# Supplementary Note: Sequence determinants of a nanobody interface on the YbaK/aminoacyl-tRNA synthetase-associated domain-containing protein of *Aliarcobacter cryaerophilus*

Target sequence, numbered from its first residue: MCKFNKIKHKNVITCTEAVIERKISLKQELKTLLLDVNSRIIAVHIRGSDRLKIRNIKKIFKTKNIFFVEKEFLNYVNLDKGRINPWNINFCQYNLICLNIFNNKFMATNNGKFDEGIIFKTDELLKIENIILGKFGENK

Starting nanobody, numbered sequentially along the chain shown: QVQLQESGGGLVQAGGSLRLSCAVSGITVSDANMYWYRQAPGKQRELVAIILSSGQTIYADSAKGRFTISRDNTKNTVYLQMDNLKPEDTAVYYCNAQRGITFYWGQGTQVTVSS

Structure prediction before any mutation:
Amino acid sequence: MCKFNKIKHKNVITCTEAVIERKISLKQELKTLLLDVNSRIIAVHIRGSDRLKIRNIKKIFKTKNIFFVEKEFLNYVNLDKGRINPWNINFCQYNLICLNIFNNKFMATNNGKFDEGIIFKTDELLKIENIILGKFGENK
Amino acid sequence: QVQLQESGGGLVQAGGSLRLSCAVSGITVSDANMYWYRQAPGKQRELVAIILSSGQTIYADSAKGRFTISRDNTKNTVYLQMDNLKPEDTAVYYCNAQRGITFYWGQGTQVTVSS
Repeated sequence: MCKFNKIKHKNVITCTEAVIERKISLKQELKTLLLDVNSRIIAVHIRGSDRLKIRNIKKIFKTKNIFFVEKEFLNYVNLDKGRINPWNINFCQYNLICLNIFNNKFMATNNGKFDEGIIFKTDELLKIENIILGKFGENK
Repeated sequence: QVQLQESGGGLVQAGGSLRLSCAVSGITVSDANMYWYRQAPGKQRELVAIILSSGQTIYADSAKGRFTISRDNTKNTVYLQMDNLKPEDTAVYYCNAQRGITFYWGQGTQVTVSS
């Protein structure tokens, strides 16, 4: 599981803070967002430089009932904003991965902690379960 | 309705080549993301290669430089050309199509690479 390069740093919650502390670009920071889609919890993985392209998620799931998960849910699964990564969310039914992530050979994200990040080969994302590839992020 | 049928597996000596085919009916291959997975005995199923609806390809590290995914839209068929095969490539190979949130699987074809 932990075959990635680890980076120790100050506490980070946002992608902007991550860029500073991990000395990477926003395009290399992986942002993992949890959504409630018709009472199903899904993850959407996009670049830190991008906004979520919610329209395409509505199209795929054929619903308008899409919400960010609430803080209470994060507490229930023992997670917080800034500590969500692709490997600590096994409860998600789908992992939506934005195609433009694969323009990078390596990505960085948190290691489930506020003060530790990881750098990983982007292809490691292809090993997680229930992947849906698509255009889920767009440039700000 | 949607069916994926793999063929082209078999026994081959190390260093040899095989071409797997996945004949698809019920959907158009250029409208889907098409995948090859493999599963060796006692191991988890792993991704090998992807050809996206756009034509862009993505390879797992184990396949890069040796395997090539392609498609023929007139035959509605996806291929996996496997060169320089190694004993560790021995597995059942599965074709998979993703259309939206729906996934369709073939039944698999056995590839056995002897030393």

All structures and effects described here were computed with a structure prediction model, and none has been confirmed by experiment.

## CDR2 and the centre of CDR3

The first candidate combined Q56D in CDR2 with G100L in CDR3. Relative to the starting design, which served as the reference, the pair was predicted to be neutral for binding. Q56 had no lasting contact with the target, and neither did D56. G100 lay lightly against target I60 and I132, and L100 did little more, adding only a slight contact with target K62. The larger hydrophobic side chain probably gained too little contact to matter. The reference was unchanged.

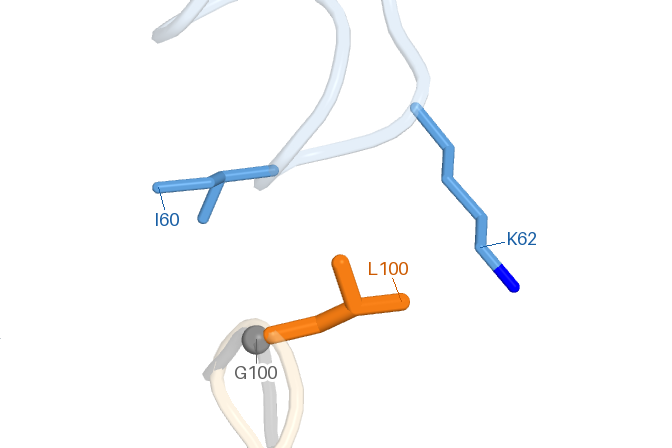
Close-up of G100L, with the old side chain in gray, the new one in orange and target residues I60 and K62 in blue. Throughout, dashed lines are the polar contacts of just the one model drawn; the discussion ignores those that don't recur across predictions.

The next candidate paired L52I in CDR2 with Q98E in CDR3. Its predicted binding underperformed the reference. L52 had packed against target L99, and Q98 against target I132; with both replacements, the model no longer placed the complex reliably, so no new contacts can be read. One plausible cost is the negative charge that Q98E brought to a site beside hydrophobic I132, although the share due to L52I is unknown. The reference was retained.

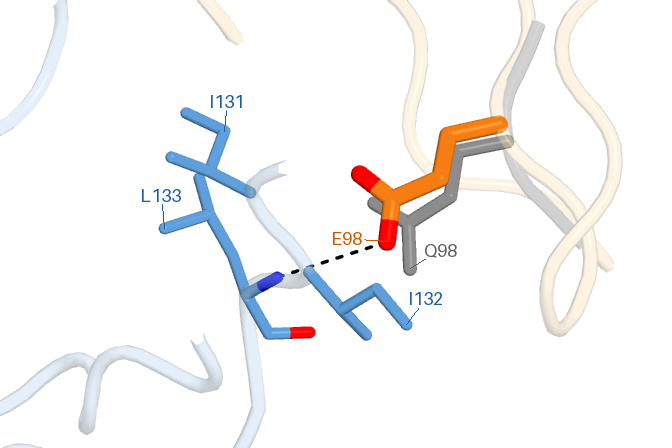
Close-up of Q98E with target residues I131, I132 and L133.

Q98L/G100A, both in CDR3, was then introduced into the same reference, and the change was predicted to impair binding. Q98 had rested on target I132 and G100 had only grazed I60 and I132, but the variant complex had no dependable placement. Leucine suits a hydrophobic neighbour yet lacks the polar amide of glutamine, and that loss may have contributed. The two replacements were not separated, and neither was carried forward.

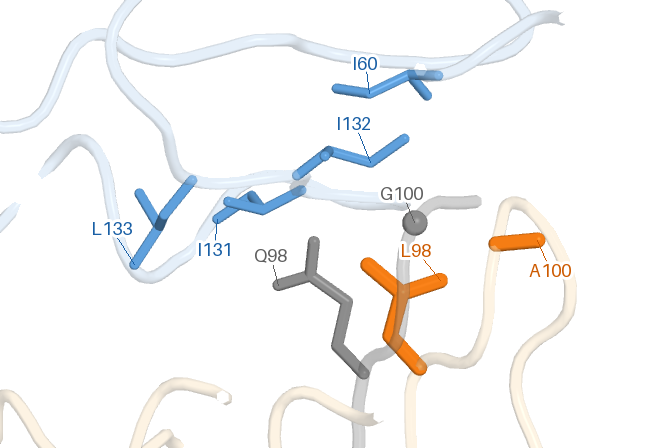
Close-up of Q98L and G100A with target residues I60, I131, I132 and L133.

## The hydrophobic contacts of CDR2 and CDR3

A broader candidate carried I58A/Y59P in CDR2 and I101L/F103W in CDR3. It is instructive because it was predicted to impair binding, even though two of its four replacements kept large hydrophobic side chains. In the reference, I58 lightly touched target F102 and L126, Y59 lay near D123, I101 packed against I60, F61, Y94 and I132, and F103 covered I132. None of these contacts could be confirmed in the variant, whose pose was uncertain. I58A removed much of the hydrophobic bulk facing F102 and L126, which may be part of the cause. The reference stood.

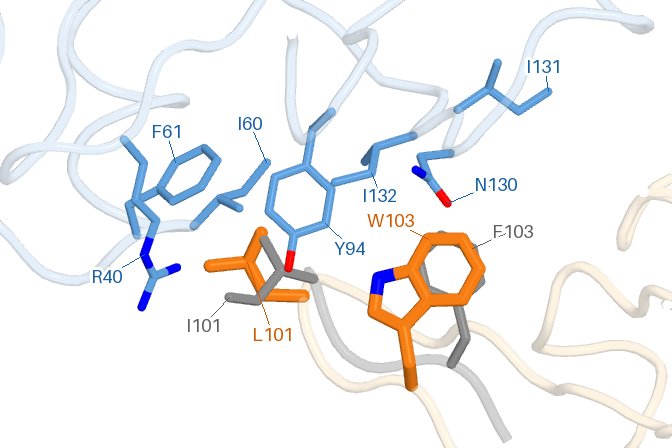
Close-up of I101L and F103W with target residues R40, I60, F61, Y94, N130, I131 and I132.

With N33L in CDR1, I58V/Y59E in CDR2 and G100V in CDR3, predicted binding dropped below that of the reference. The N33 side chain had formed a hydrogen bond to the backbone of target L133, while I58, Y59 and G100 made only light contacts. The variant gave no trustworthy interface to compare. Leucine cannot replace the hydrogen bond of N33, a likely contributor to the loss, but the four effects remain entangled. The reference was kept.

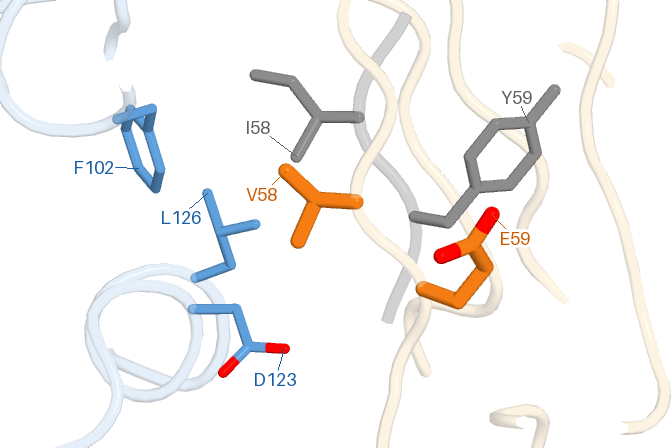
Close-up of I58V and Y59E with target residues F102, D123 and L126.

The candidate N33H/I50V/I58F/G100V was likewise built on the starting design and was likely, by prediction, to be detrimental to binding. I50, in CDR2, had packed against target L133, the residue whose backbone was held by N33. With the replacements in place, the model did not settle on a reliable complex. Histidine is polar but larger than asparagine, so it may not have fitted where N33 made its hydrogen bond. The result does not isolate that effect from the other three, and the reference did not change.

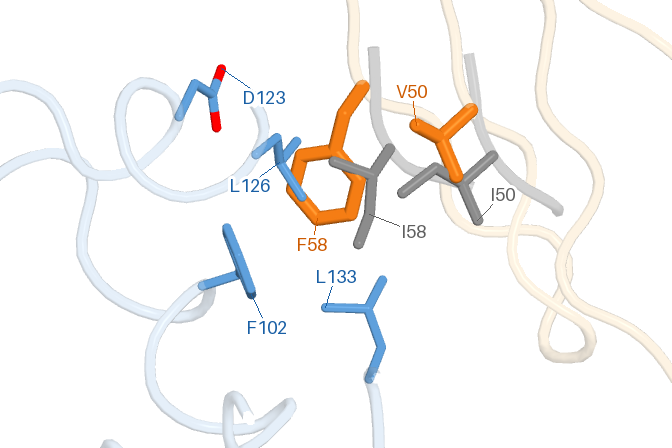
Close-up of I58F and I50V with target residues F102, D123, L126 and L133.

Y35H in CDR1, L52F/I58V in CDR2 and I101V in CDR3 formed the following candidate, whose predicted binding fell short of the reference. Y35 had made only a slight contact with target L133, whereas L52 packed on L99 and I101 on I60, F61, Y94 and I132. The altered complex could not be placed with confidence. The bulkier aromatic ring of F52 may have been hard to accommodate beside L99; the data do not single it out. All four positions reverted to the reference.

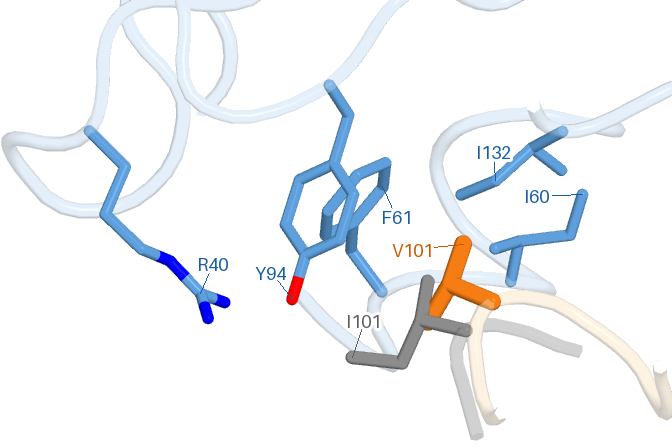
Close-up of I101V, with the variant laid onto the pose of the earlier design, and target residues R40, I60, F61, Y94 and I132.

Introducing N33A, Y59F, G100R and I101V together was predicted to impair binding relative to the reference. As before, N33 had supplied a hydrogen bond to the backbone of target L133, and I101 had provided the broadest hydrophobic contact in CDR3. Neither could be traced in the variant, for which no reliable arrangement emerged. Alanine has no side-chain group able to make the N33 hydrogen bond, which offers a partial explanation at most. The reference remained the starting design.

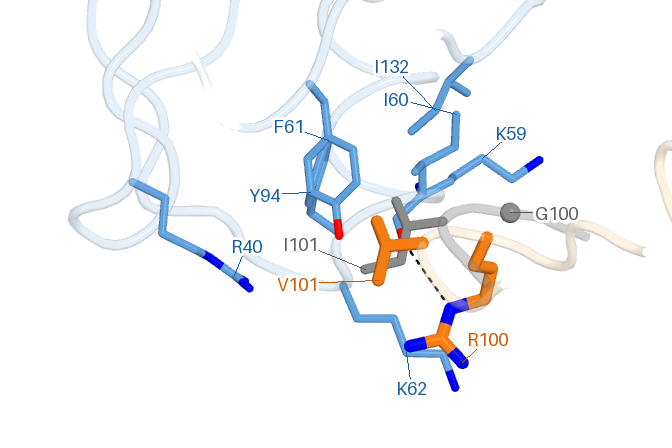
Close-up of I101V and G100R with target residues R40, K59, I60, F61, K62, Y94 and I132.

## Conservative exchanges and the CDR1 edge

Y35D/I50L/L52V/F103M merits attention because it was predicted to leave binding essentially unmoved despite four replacements. L50 still packed on target L133, and V52 still packed on L99. D35 and M103 made no lasting contact, and I101 lost its packing on I132. Elsewhere, I58 packed on L126 and Q98 gained a hydrogen bond to the backbone of I131. Retaining hydrophobic side chains at 50 and 52 probably helped to preserve the interface, with gains and losses roughly balancing. None of the four was carried forward.

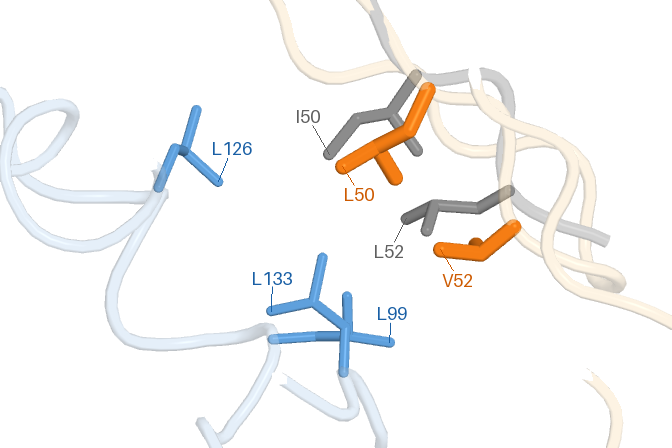
Close-up of L52V and I50L with target residues L99, L126 and L133.

Given Q98R/G100N in CDR3, predicted binding to the target dropped relative to the reference. Q98 had packed on target I132, with G100 barely in reach of I60 and I132; the variant pose was too uncertain to show what replaced them. Arginine placed a positive charge next to a hydrophobic residue, a possible source of the loss, though G100N changed at the same time. The reference was again retained.

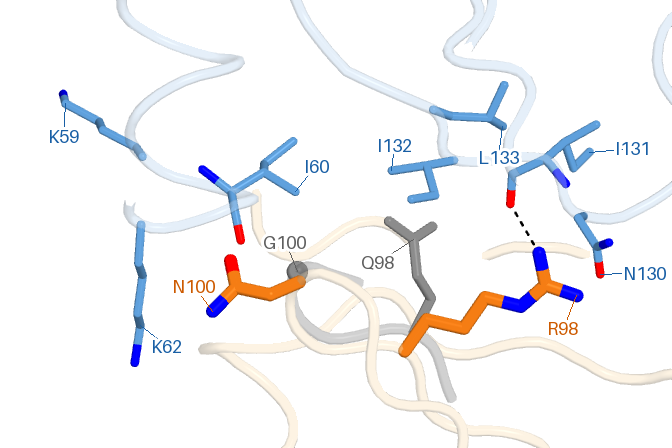
Close-up of G100N and Q98R with target residues K59, I60, K62, N130, I131, I132 and L133.

T28S/Y35H, both in CDR1, was likely to be beneficial for binding relative to the reference, according to the prediction. Position 28 had no lasting target contact before or after. Y35 gave up its slight contact with target L133 on becoming histidine. In CDR3, F103 gained packing on N130 while I101 lost its packing on I132. These modest shifts do not clearly explain the improvement, nor do they show which replacement was responsible. Both were carried forward, and this candidate became the reference.

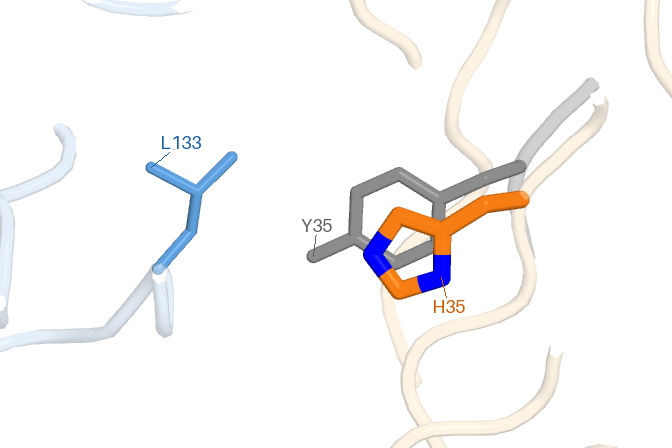
Close-up of Y35H with target residue L133.

## CDR2 against the target helices

Q56D/I58V, added to the T28S/Y35H background, was predicted to outperform the new reference. The light contact of Q56 with target L99 became packing by D56, and the light contacts of I58 became firmer packing of V58 on F102, L126 and L133. The backbone of D61 also gained a hydrogen bond to D123. In exchange, the K64 salt bridge with D123 and the F103 packing on N130 were lost. The smaller, still hydrophobic valine may have fitted this surface more closely, but the pair was not separated. Both replacements joined the reference.

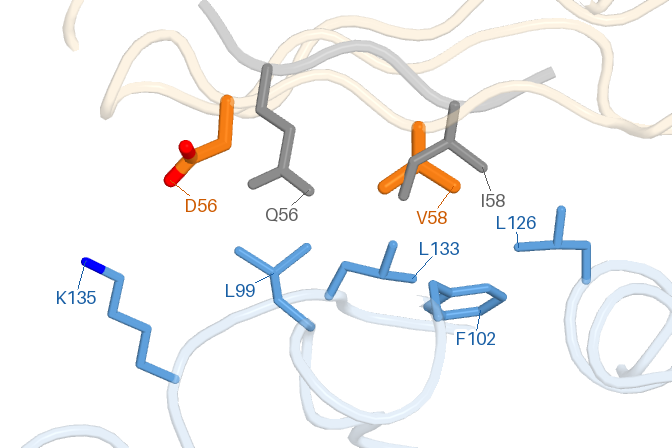
Close-up of I58V and Q56D with target residues L99, F102, L126, L133 and K135.

## The CDR3 turn and the CDR2 floor

S53P in CDR2 and R99K/I101P/T102D in CDR3 were then introduced into the updated reference, and the change was predicted to boost binding. Positions 53, 99 and 102 had no lasting target contact in either version. P101 kept the packing of I101 on target F61 and Y94, as well as its backbone hydrogen bond to Y94, while F103 regained packing on N130. Proline restricts backbone freedom and might have steadied the loop, although the other three replacements could also have contributed. All four were carried forward.

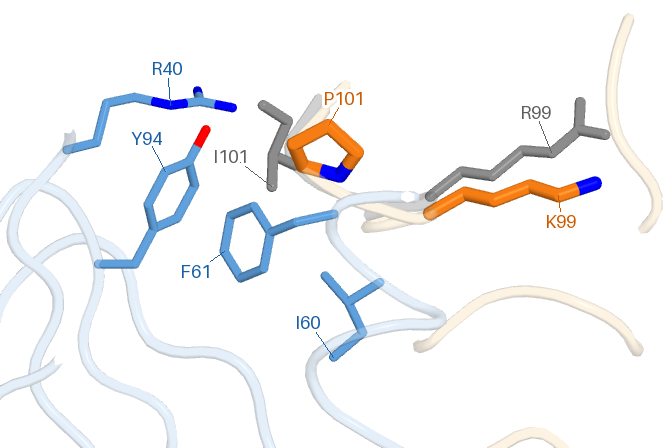
Close-up of I101P and R99K with target residues R40, I60, F61 and Y94.

D56Y/P101T, made on that reference, is a useful comparison because it was predicted to impair binding by a large margin. Y56 still packed on target L99, and T101 still packed on F61 and Y94 and kept its backbone hydrogen bond to Y94. K64 even regained its salt bridge with D123. The listed contacts therefore do not explain the decline, and the two replacements cannot be ranked. D56 and P101 stayed in the reference.

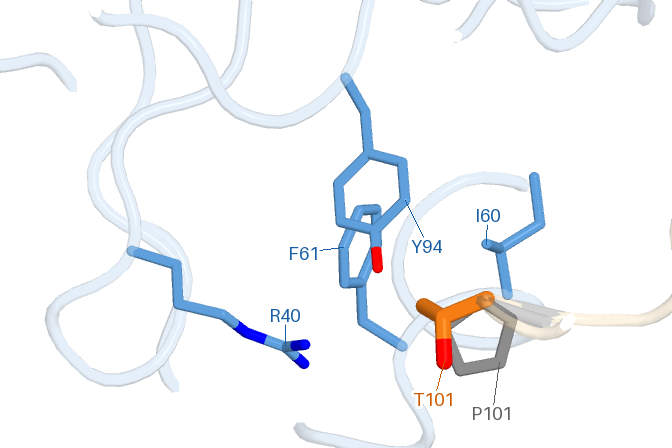
Close-up of P101T with target residues R40, I60, F61 and Y94.

With N33L in CDR1 and I50R/L52Y/D56L in CDR2, predicted binding dropped far below the reference. This candidate altered the N33 hydrogen bond to the backbone of target L133, the I50 packing on L133, the L52 packing on L99 and L133, and the D56 packing on L99. No reliable pose was recovered. I50R would set a positive charge against hydrophobic L133, a likely contributor among four simultaneous changes. The reference was unaltered.

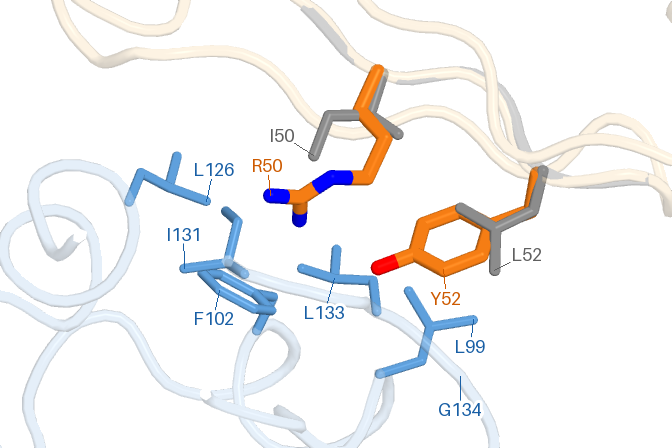
Close-up of L52Y and I50R, with the variant laid onto the pose of the earlier design, and target residues L99, F102, L126, I131, L133 and G134.

The best candidate overall was therefore the one carrying T28S/Y35H, Q56D/I58V and S53P/R99K/I101P/T102D, predicted to bind far better than the starting design.

Final nanobody: QVQLQESGGGLVQAGGSLRLSCAVSGISVSDANMHWYRQAPGKQRELVAIILPSGDTVYADSAKGRFTISRDNTKNTVYLQMDNLKPEDTAVYYCNAQKGPDFYWGQGTQVTVSS

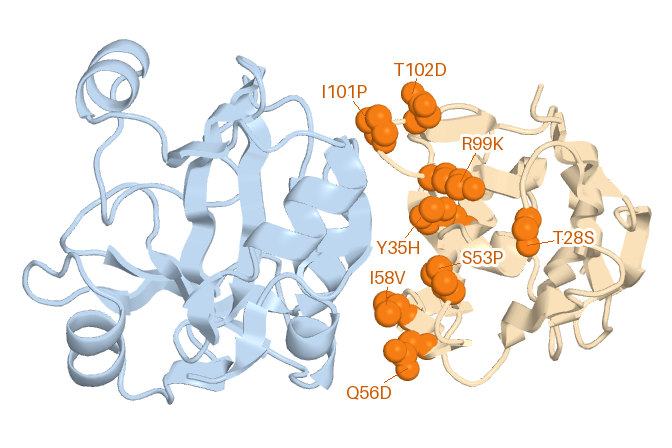
The whole final complex, with the target in pale blue, the binder in pale orange and the side chains that differ from the start as orange spheres.

## What this target wants from a binder

The predictions favor a mainly hydrophobic CDR2 surface against target L99, F102, L126 and L133. Binder positions 50 and 52 appear to need medium-sized aliphatic side chains: L50 and V52 were tolerated together, whereas groups containing R50, F52 or Y52 fared worse. V58 belongs to the best design, but it also appeared in weaker combinations, so its benefit depends on context or on its partners. D56 is favored in the final background, though its own contribution was never isolated.

In CDR1, N33 is best kept for its side-chain hydrogen bond to the backbone of target L133; every group that replaced it was predicted to be worse. H35 was accepted in the improved designs, without a clear contact-based reason.

In CDR3, Q98 is the safer choice beside target I132, since groups introducing E, L or R all lost predicted binding. P101 is favored against target F61 and Y94, and F103 supplies aromatic packing near Y94, N130 and I132, although M103 was tolerated in one combination. Larger side chains at G100 brought no demonstrated gain. The K64 salt bridge with target D123 is a poor guide on its own: it was absent from the best design and present in a much weaker one. The predictions thus advise against placing charge at positions 50 or 98, and against judging a replacement by its contacts alone.